Q: The target is a bacterial monooxygenase: MSDGKVFLYAEIQVSIPFAELDWAPINLAMKQEKGLNSKTWLSGINTNTIGGFYEFDSRADAKTYAEGYLAHAAKQLGGDLSVKFFDAGVVAEASRGIGSPYYSESRLSNPDRHAEKSKLAVVAETA

The starting minibinder is: SEDITAGLTEEEARDAIRQLVQIVEDLQAGSEEPVKLWVGDQFFVAKPGTPKTIRLLIRVTRQLMEAVRAEGFNPRLYEVAELVLEELKKLQ

The predicted pose of the binder on its target:
């Protein structure tokens, strides 16, 4: 099994549409999740399915997230969860060739993308 | 979604069947905890005891039985999965 970067696809069958979901606090919590680099939210077309396509540093981090937060979220929403992992390494050349943002040069060379802050913002937080 | 067991190794199939045995035992004991199941790189969480959950578990079990047979895995895995399937049908 690959120990490198993985994508996690998740969907939860829910009783509410995405427009009614209070996603902003969820995004804040996800920024603290170990190994989570990005999520694209997904909404089912003509279905009550809320999901995500996640980029994780490792299978272990993705597995911890699935067993932890995602399982909890499914219980809280009263919905059924389905998760599938995908190898993000083997598809890199193909994905870059068709414009995937997950393999751009800036993405591969800057591992702390979501932790980036201006010097002024950092100084203000420490004052 | 159609073939949850595609590409499984024997060890992954054995692990999924072991989980299914425990799930059946928990359901028979009246557990109200969510059903959680790993099948290779796929993970499911579902409400215990609902018809939808029982149908999912039956489908996964049948697919595991076919994968064990088709790949020539240890036939005792097929026998255990068959018992799991019988118990799941009683819960429908």
């Amino acid at each position: 099994m690959s120990d490198g970067k993985v994508f996690l696809y998740a969907e939860i069958q829910v009783s509410i549409p995405f427009a009614e979901l209070d996603w902003a606090p969820i995004n804040l919590a996800m920024k603290q999740e170990k190994g989570l680099n990005s999520k694209t939210w997904l909404s089912g077309i003509n279905t009550n399915t809320i999901g995500g396509f996640y980029e994780f540093d490792s299978r272990a981090d993705a597995k911890t997230y699935a067993e932890g937060y995602l399982a909890h979220a499914a219980k809280q929403l009263g919905g059924d969860l389905s998760v599938k992992f995908f190898d993000a390494g083997v598809v890199a050349e193909a994905s870059r060739g068709i414009g995937s943002p997950y393999y751009s040069e800036s993405r591969l060379s800057n591992p702390d993308r979501h932790a980036e802050k201006s010097k002024l913002a950092v100084v203000a937080e420490t004052a | 979604s159609e073939d949850i067991t595609a590409g499984l190794t024997e060890e992954e199939a054995r692990d999924a069947i072991r989980q299914l045995v425990q799930i059946v035992e928990d359901l028979q004991a009246g557990s109200e905890e969510p059903v959680k199941l790993w099948v290779g790189d796929q993970f499911f969480v579902a409400k215990p005891g609902t018809p939808k959950t029982i149908r999912l578990l039956i489908r996964v079990t049948r697919q595991l039985m076919e994968a064990v047979r088709a790949e020539g895995f240890n036939p005792r895995l097929y026998e255990v999965a068959e018992l799991v399937l019988e118990e799941l049908k009683k819960l429908q």

All structures and binding effects here are predictions drawn from modelled interfaces, not measurements.

The first variant changes the binder's Asp3 to Asn, Val45 to Ala, Lys47 to Arg and Leu56 to Phe. Val45, on the second strand, packs against target Ala71 and Leu81, while loop residue Lys47 contacts target Gly78 and Asp80. The other two make no lasting contact. What happens?

A: Predicted binding is essentially unchanged, so the starting design remains the baseline, the best so far. Ala45 loses target Ala71 but keeps its backbone hydrogen bond to Leu81, and Arg47 forms a salt bridge with target Asp80. Losses and gains may cancel.

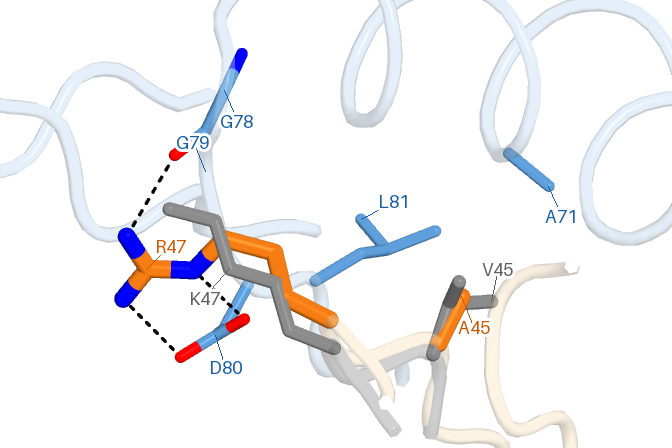
Val45 to Ala and Lys47 to Arg near target Ala71, Asp80 and Leu81, with old side chains gray, new ones orange and target residues blue. In every panel, a dashed line is a polar contact in that particular model; the text follows the consensus of the predictions, so the two can differ.

Q: What about Glu12 to Asp, Glu33 to Val, Phe43 to Val and Phe44 to Trp? The glutamates only graze the target. On the second strand, Phe43 lies against target Ala66, Glu67, Leu81 and Val83, and Phe44 against target Ser82.

A: Predicted affinity is far lower, and no reliable complex emerges. Valine probably cannot fill the space of the Phe43 ring, though any of the substitutions could contribute.

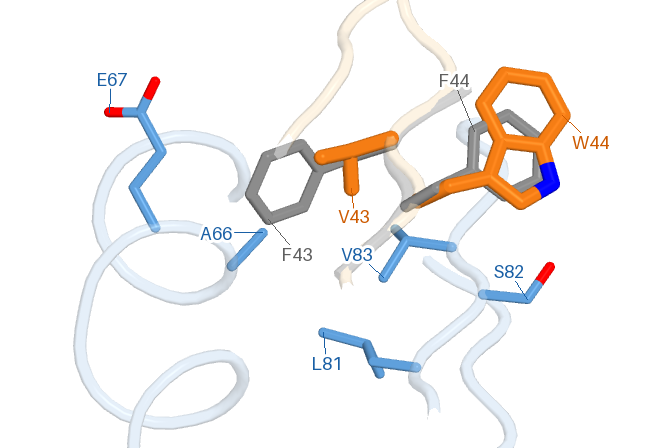
Phe43 to Val and Phe44 to Trp, overlaid on the baseline pose near target Ala66, Ser82 and Val83.

Q: Suppose Pro34, a loop residue resting on target Lys75, goes to Ala, and Phe43 to His.

A: The pair is computed to be strongly unfavorable, with no trustworthy placement of the binder. Histidine is aromatic but smaller and more polar, which may suit that largely nonpolar patch poorly.

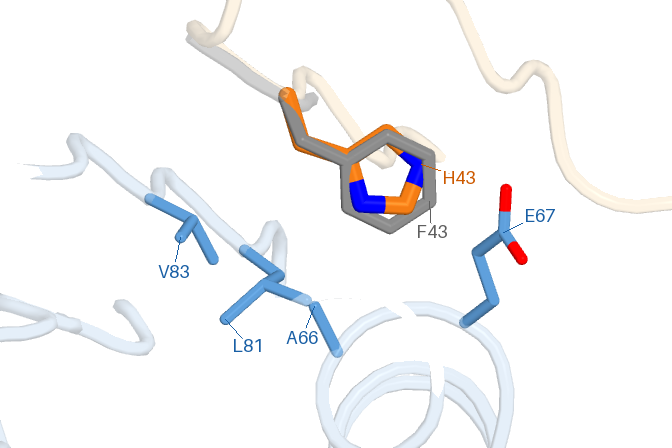
Phe43 to His, overlaid on the baseline pose near target Ala66, Leu81 and Val83.

Q: And Gln42 to Phe with Phe43 to Ile? Gln42, also on the second strand, leans on target Lys84.

A: Predicted binding is greatly reduced, and the docking is uncertain. Isoleucine is hydrophobic but branched, so position 43 may need a flat ring's shape as well as its nonpolar character.

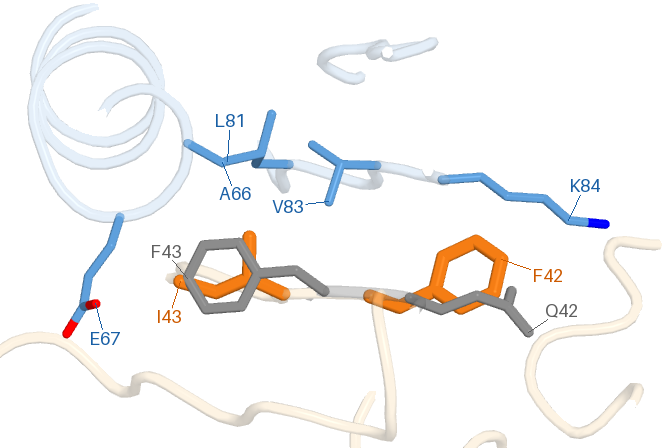
Phe43 to Ile and Gln42 to Phe near target Leu81, Val83 and Lys84.

Q: How does Glu12 to Val with Asp41 to Trp fare? Loop residue Asp41 has a salt bridge to target Arg59, plus packing and a backbone hydrogen bond with target Phe85.

A: Predicted affinity hardly moves. Val12 makes no steady contact, while Trp41 keeps the backbone bond and lies against target Arg59 and Phe85. That packing may make up for the lost charge pair.

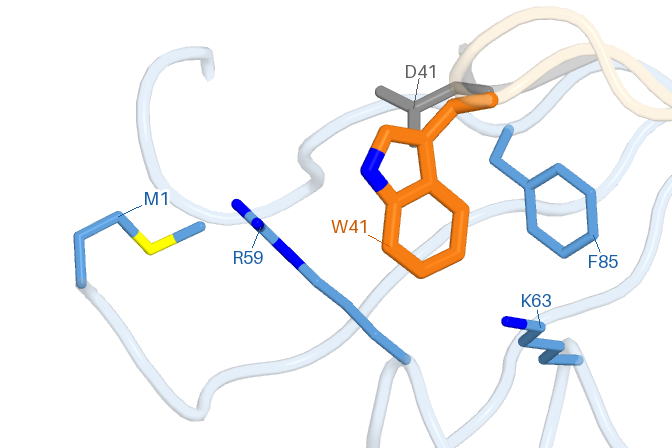
Asp41 to Trp near target Arg59 and Phe85.

Q: Take Trp38 to Asn and Lys47 to Thr. Trp38, on the first strand, covers target Lys63, Glu67 and Phe85 and hydrogen-bonds to Glu67.

A: Predicted binding is reduced. Asn38 only brushes target Lys63 and Glu67, and Thr47 hydrogen-bonds to target Asp80 but loses Gly78. Removing tryptophan's broad surface is the likelier cost.

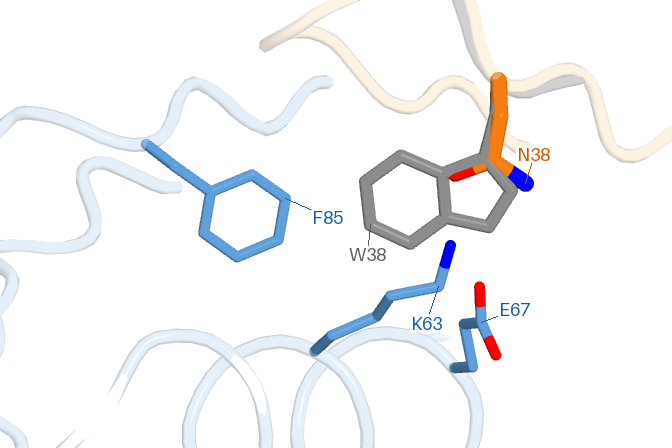
Trp38 to Asn near target Lys63, Glu67 and Phe85.

Q: What of Asp41 to Pro and Gln42 to Thr, which replace the partners of target Arg59 and Lys84?

A: They are computed to be unfavorable. Pro41 retains only the backbone bond to target Phe85, and Thr42 scarcely reaches target Val83 and Lys84. Unlike tryptophan, proline seems to offer nothing in exchange for the salt bridge, though the shorter residue at 42 may matter too.

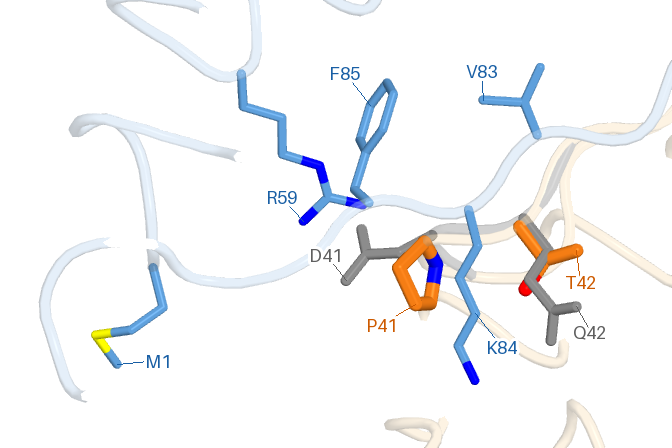
Asp41 to Pro and Gln42 to Thr near target Arg59, Lys84 and Phe85.

Q: Now Asp3 to Asn, in a loop, and Glu25 to Ile, in the first helix. Neither original residue has a steady target contact.

A: Predicted binding stays about the same. The replacements do not engage the target either.

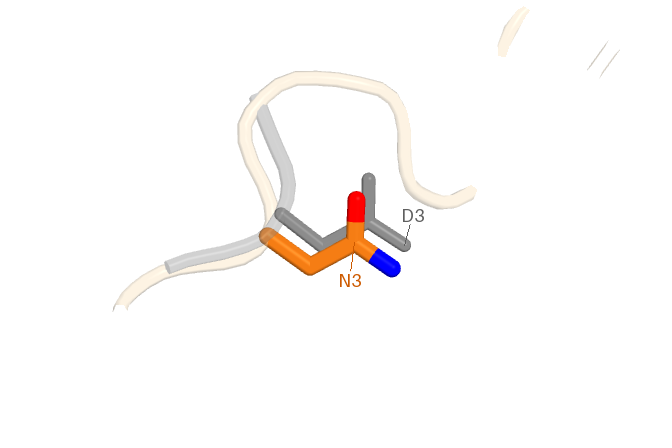
Asp3 to Asn, with no target residue near enough to draw.

Q: What comes of Ala46 to Tyr with Leu56 to Phe? Ala46, on the second strand, just grazes target Asp80, and Leu56 sits in the second helix without a lasting target contact.

A: Predicted affinity is higher, and both substitutions enter the baseline. Tyr46 packs against target Asp80 and Lys47 gains a salt bridge to it, although Phe43 loses target Leu81. Phe56 stays off the interface, so the added surface at 46 is the more plausible cause, but it is not tested alone.

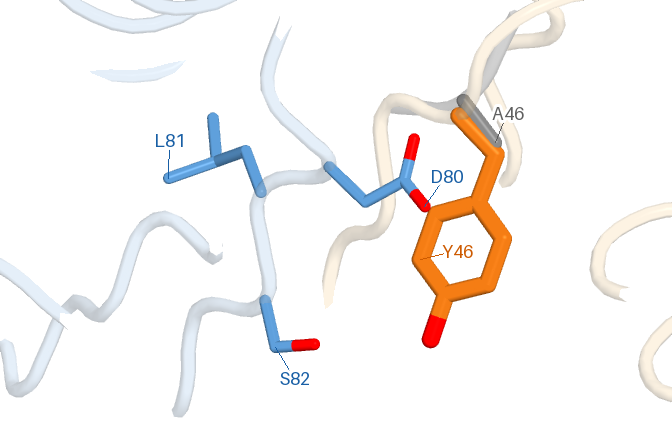
Ala46 to Tyr near target Asp80, Leu81 and Ser82.

Q: On that baseline, consider Asp41 to Asn, Phe43 to Val, Phe44 to Met and Lys52 to Arg. Asp41 now holds only its backbone bond to target Phe85, and Lys52, in the second helix, pairs with target Asp80.

A: Predicted binding is sharply reduced. Val43 keeps target Val83 but loses Ala66 and Glu67 on the target's helix. Met44 still meets target Ser82, Asn41 hydrogen-bonds to target Arg59, and Arg52 keeps the salt bridge. With those contacts in place, the missing ring at 43 is the leading suspect.

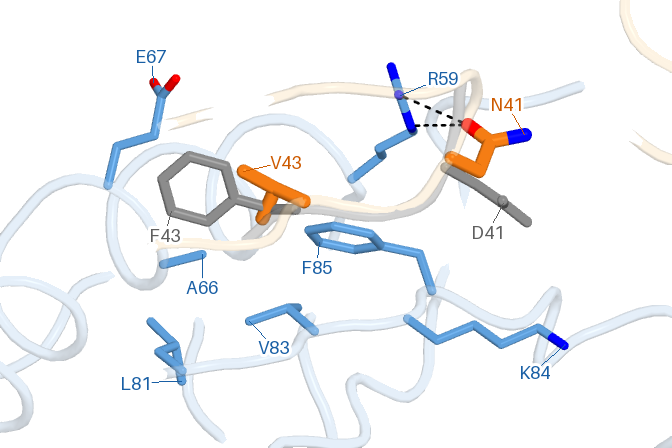
Phe43 to Val and Asp41 to Asn near target Arg59, Ala66, Glu67 and Val83.

Q: And Asp41 to Leu with Phe43 to His, at the contacts with target Phe85 and Val83?

A: This is computed to be highly unfavorable and yields no dependable pose. Both variants carrying His43 fare this way, which points toward the histidine.

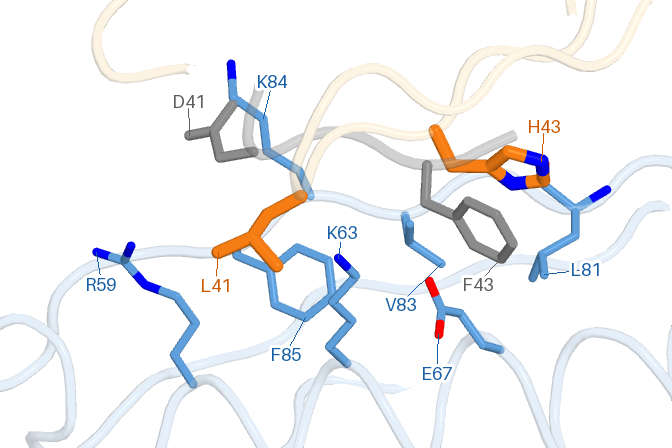
Phe43 to His and Asp41 to Leu near target Arg59, Val83 and Phe85.

Q: Another variant combines Glu33 to Gly, Asp41 to Glu, Phe43 to Glu and Phe44 to Tyr. In this baseline, loop residue Glu33 forms a salt bridge with target Lys75.

A: Predicted affinity is much lower, and the interface cannot be modelled with confidence. Glu43 would put a negative charge in a mostly nonpolar site beside target Glu67, a plausible penalty.

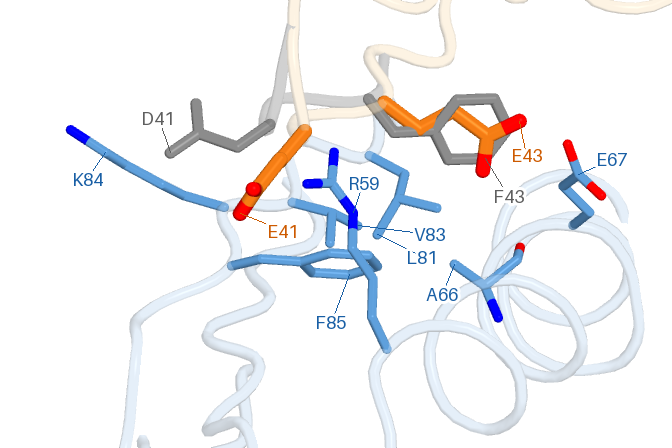
Phe43 to Glu and Asp41 to Glu, overlaid on the baseline pose near target Arg59, Glu67 and Val83.

Q: What about Gln42 to Thr, Phe43 to Lys, Lys47 to Arg and Lys52 to Gln? Both original lysines pair with target Asp80.

A: Predicted binding falls steeply, again without a credible pose. A positive charge at 43 appears no more welcome than a negative one, though the accompanying substitutions cloud the comparison.

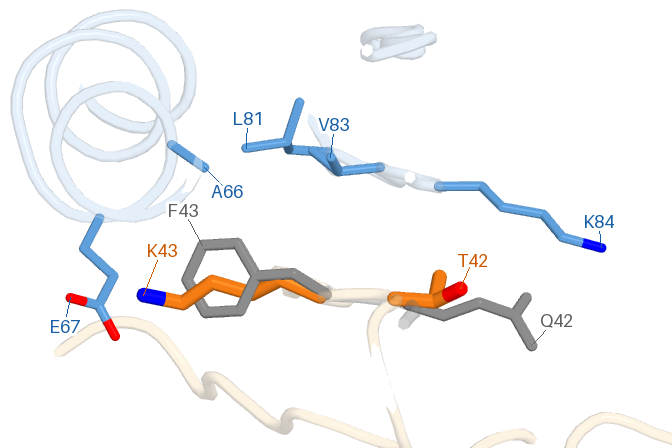
Phe43 to Lys and Gln42 to Thr, overlaid on the baseline pose near target Glu67, Val83 and Lys84.

Q: Take Pro34 to Arg, Gln42 to His, Lys47 to Glu and Lys52 to Asn, altering contacts with target Lys75, Lys84 and Asp80.

A: Predicted binding is roughly unchanged. Both lysine salt bridges go, as does that of Glu33, but Arg34 forms its own with target Asp80 and hydrogen-bonds to the backbone of target Gly79. Asn52 hydrogen-bonds to target Asp80, and His42 keeps target Lys84. The positive partner for that aspartate can apparently come from another position.

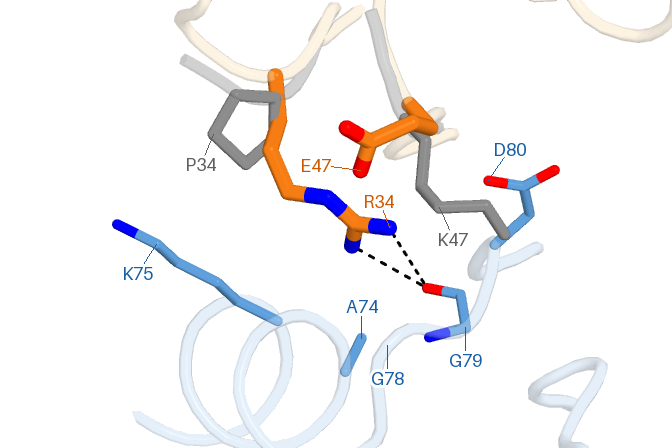
Pro34 to Arg and Lys47 to Glu near target Lys75, Gly79 and Asp80.

Q: How do Glu33 to Ser and Phe44 to Leu do, given the original contacts with target Lys75 and Ser82?

A: Predicted affinity is lower. Ser33 loses the salt bridge, while Leu44 still touches target Ser82. The previous variant loses that bridge without a net cost, so the smaller side chain at 44 may be involved, but the two effects cannot be separated.

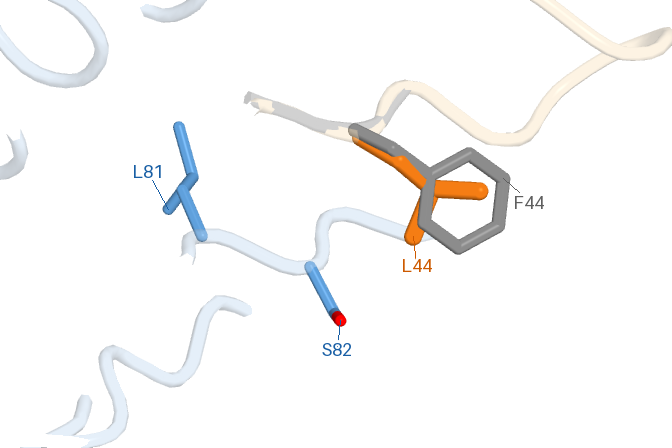
Phe44 to Leu near target Leu81 and Ser82.

Q: And Lys36 to Ile with Gln42 to Leu? Lys36, on the first strand, only skims target Ala71, and Gln42 rests on target Lys84.

A: The pair is computed to be about neutral. Ile36 has no steady contact, and Asp41 loses its backbone bond to target Phe85. Leu42 still packs on target Lys84, suggesting that reach matters more than polarity there.

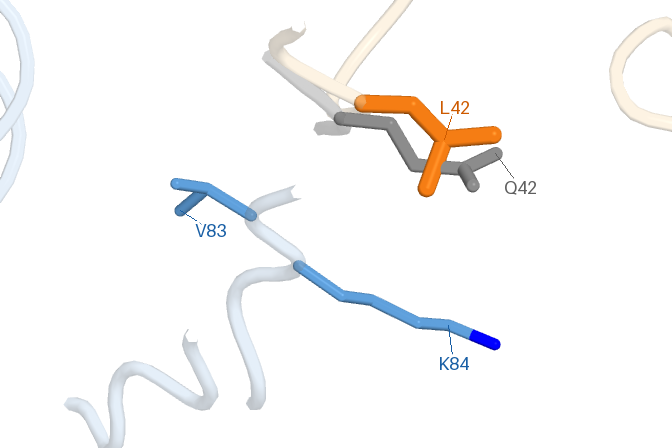
Gln42 to Leu near target Val83 and Lys84.

Q: Consider Phe43 to Gln, Val45 to Ala, Tyr46 to Ile and Lys52 to Gln. The original residues contact the target's Asp80, Leu81 and Val83 and its adjoining helix.

A: Predicted binding is greatly reduced, leaving no convincing complex. Ala45 is tolerated in the first variant, so suspicion falls mainly on putting a polar amide in place of Phe43.

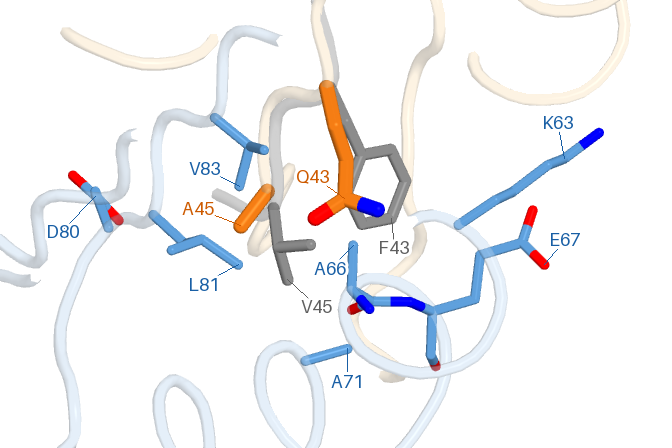
Phe43 to Gln and Val45 to Ala, overlaid on the baseline pose near target Ala66, Ala71 and Val83.

Q: What about Val21 to Ile, Val45 to Ala, Tyr46 to Leu and Lys52 to Arg? Val21, in the first helix, is off the interface, while the others touch target Ala71, Leu81 or Asp80.

A: Predicted affinity is much the same. Ala45 keeps the contacts of valine, and Leu46 packs against target Asp80. Arg52 retains its salt bridge and reaches target Gln13, while Lys47 loses its bridge. Position 46 does not seem to require an aromatic ring.

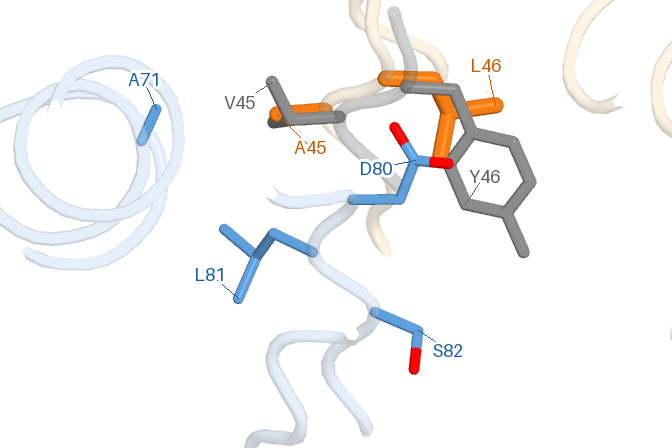
Val45 to Ala and Tyr46 to Leu near target Ala71, Asp80 and Leu81.

Q: Suppose the binder's Asp3 goes to Asn, Gly49 to His, Arg59 to Gln and Ala67 to Leu. The first two lie in loops and the others in the second helix, all without steady target contacts.

A: Predicted binding is improved, and all four join the baseline. None of the new side chains engages the target steadily, so their contacts do not explain the gain.

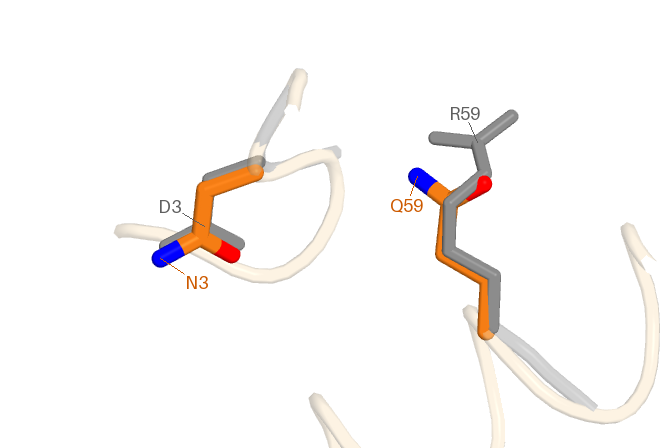
The binder's Asp3 to Asn and Arg59 to Gln, with no target residue near enough to draw.

Q: Which design is best overall?

A: That one, carrying Asn3, Tyr46, His49, Phe56, Gln59 and Leu67. Its interface is modelled confidently, and its predicted affinity is far higher than at the start. Its sequence is: SENITAGLTEEEARDAIRQLVQIVEDLQAGSEEPVKLWVGDQFFVYKPHTPKTIRFLIQVTRQLMELVRAEGFNPRLYEVAELVLEELKKLQ

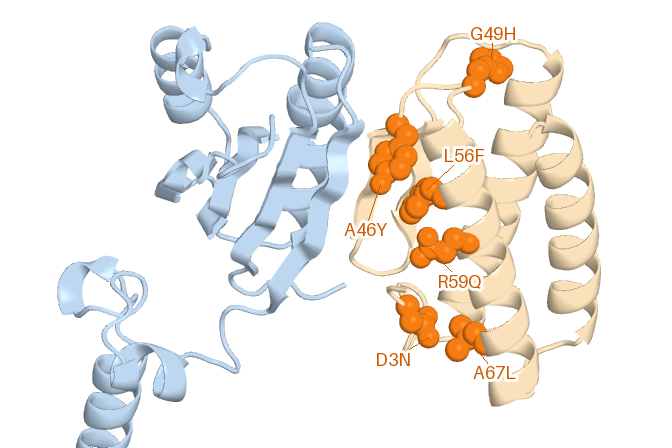
The final complex, with the target pale blue, the binder pale orange and side chains that differ from the start as orange spheres.

Q: What does this target want from a binder?

A: The predictions favor a strand that pairs with the target's own, with backbone hydrogen bonds from binder positions 41, 43 and 45 to target Phe85, Val83 and Leu81. They favor phenylalanine at 43, against target Ala66, Glu67 and Val83. Every variant replacing it is computed to be strongly unfavorable, although each carries other substitutions.

Around that core, they favor tryptophan at 38 and probably phenylalanine at 44, a small nonpolar residue at 45, and a bulky one such as tyrosine or leucine at 46. Position 42 should be long enough to reach target Lys84, and target Asp80 suits a positive partner from 47, 52 or 34.

The things to avoid are smaller, branched, polar or charged residues at 43, a small residue at 38, and proline at 41 together with threonine at 42.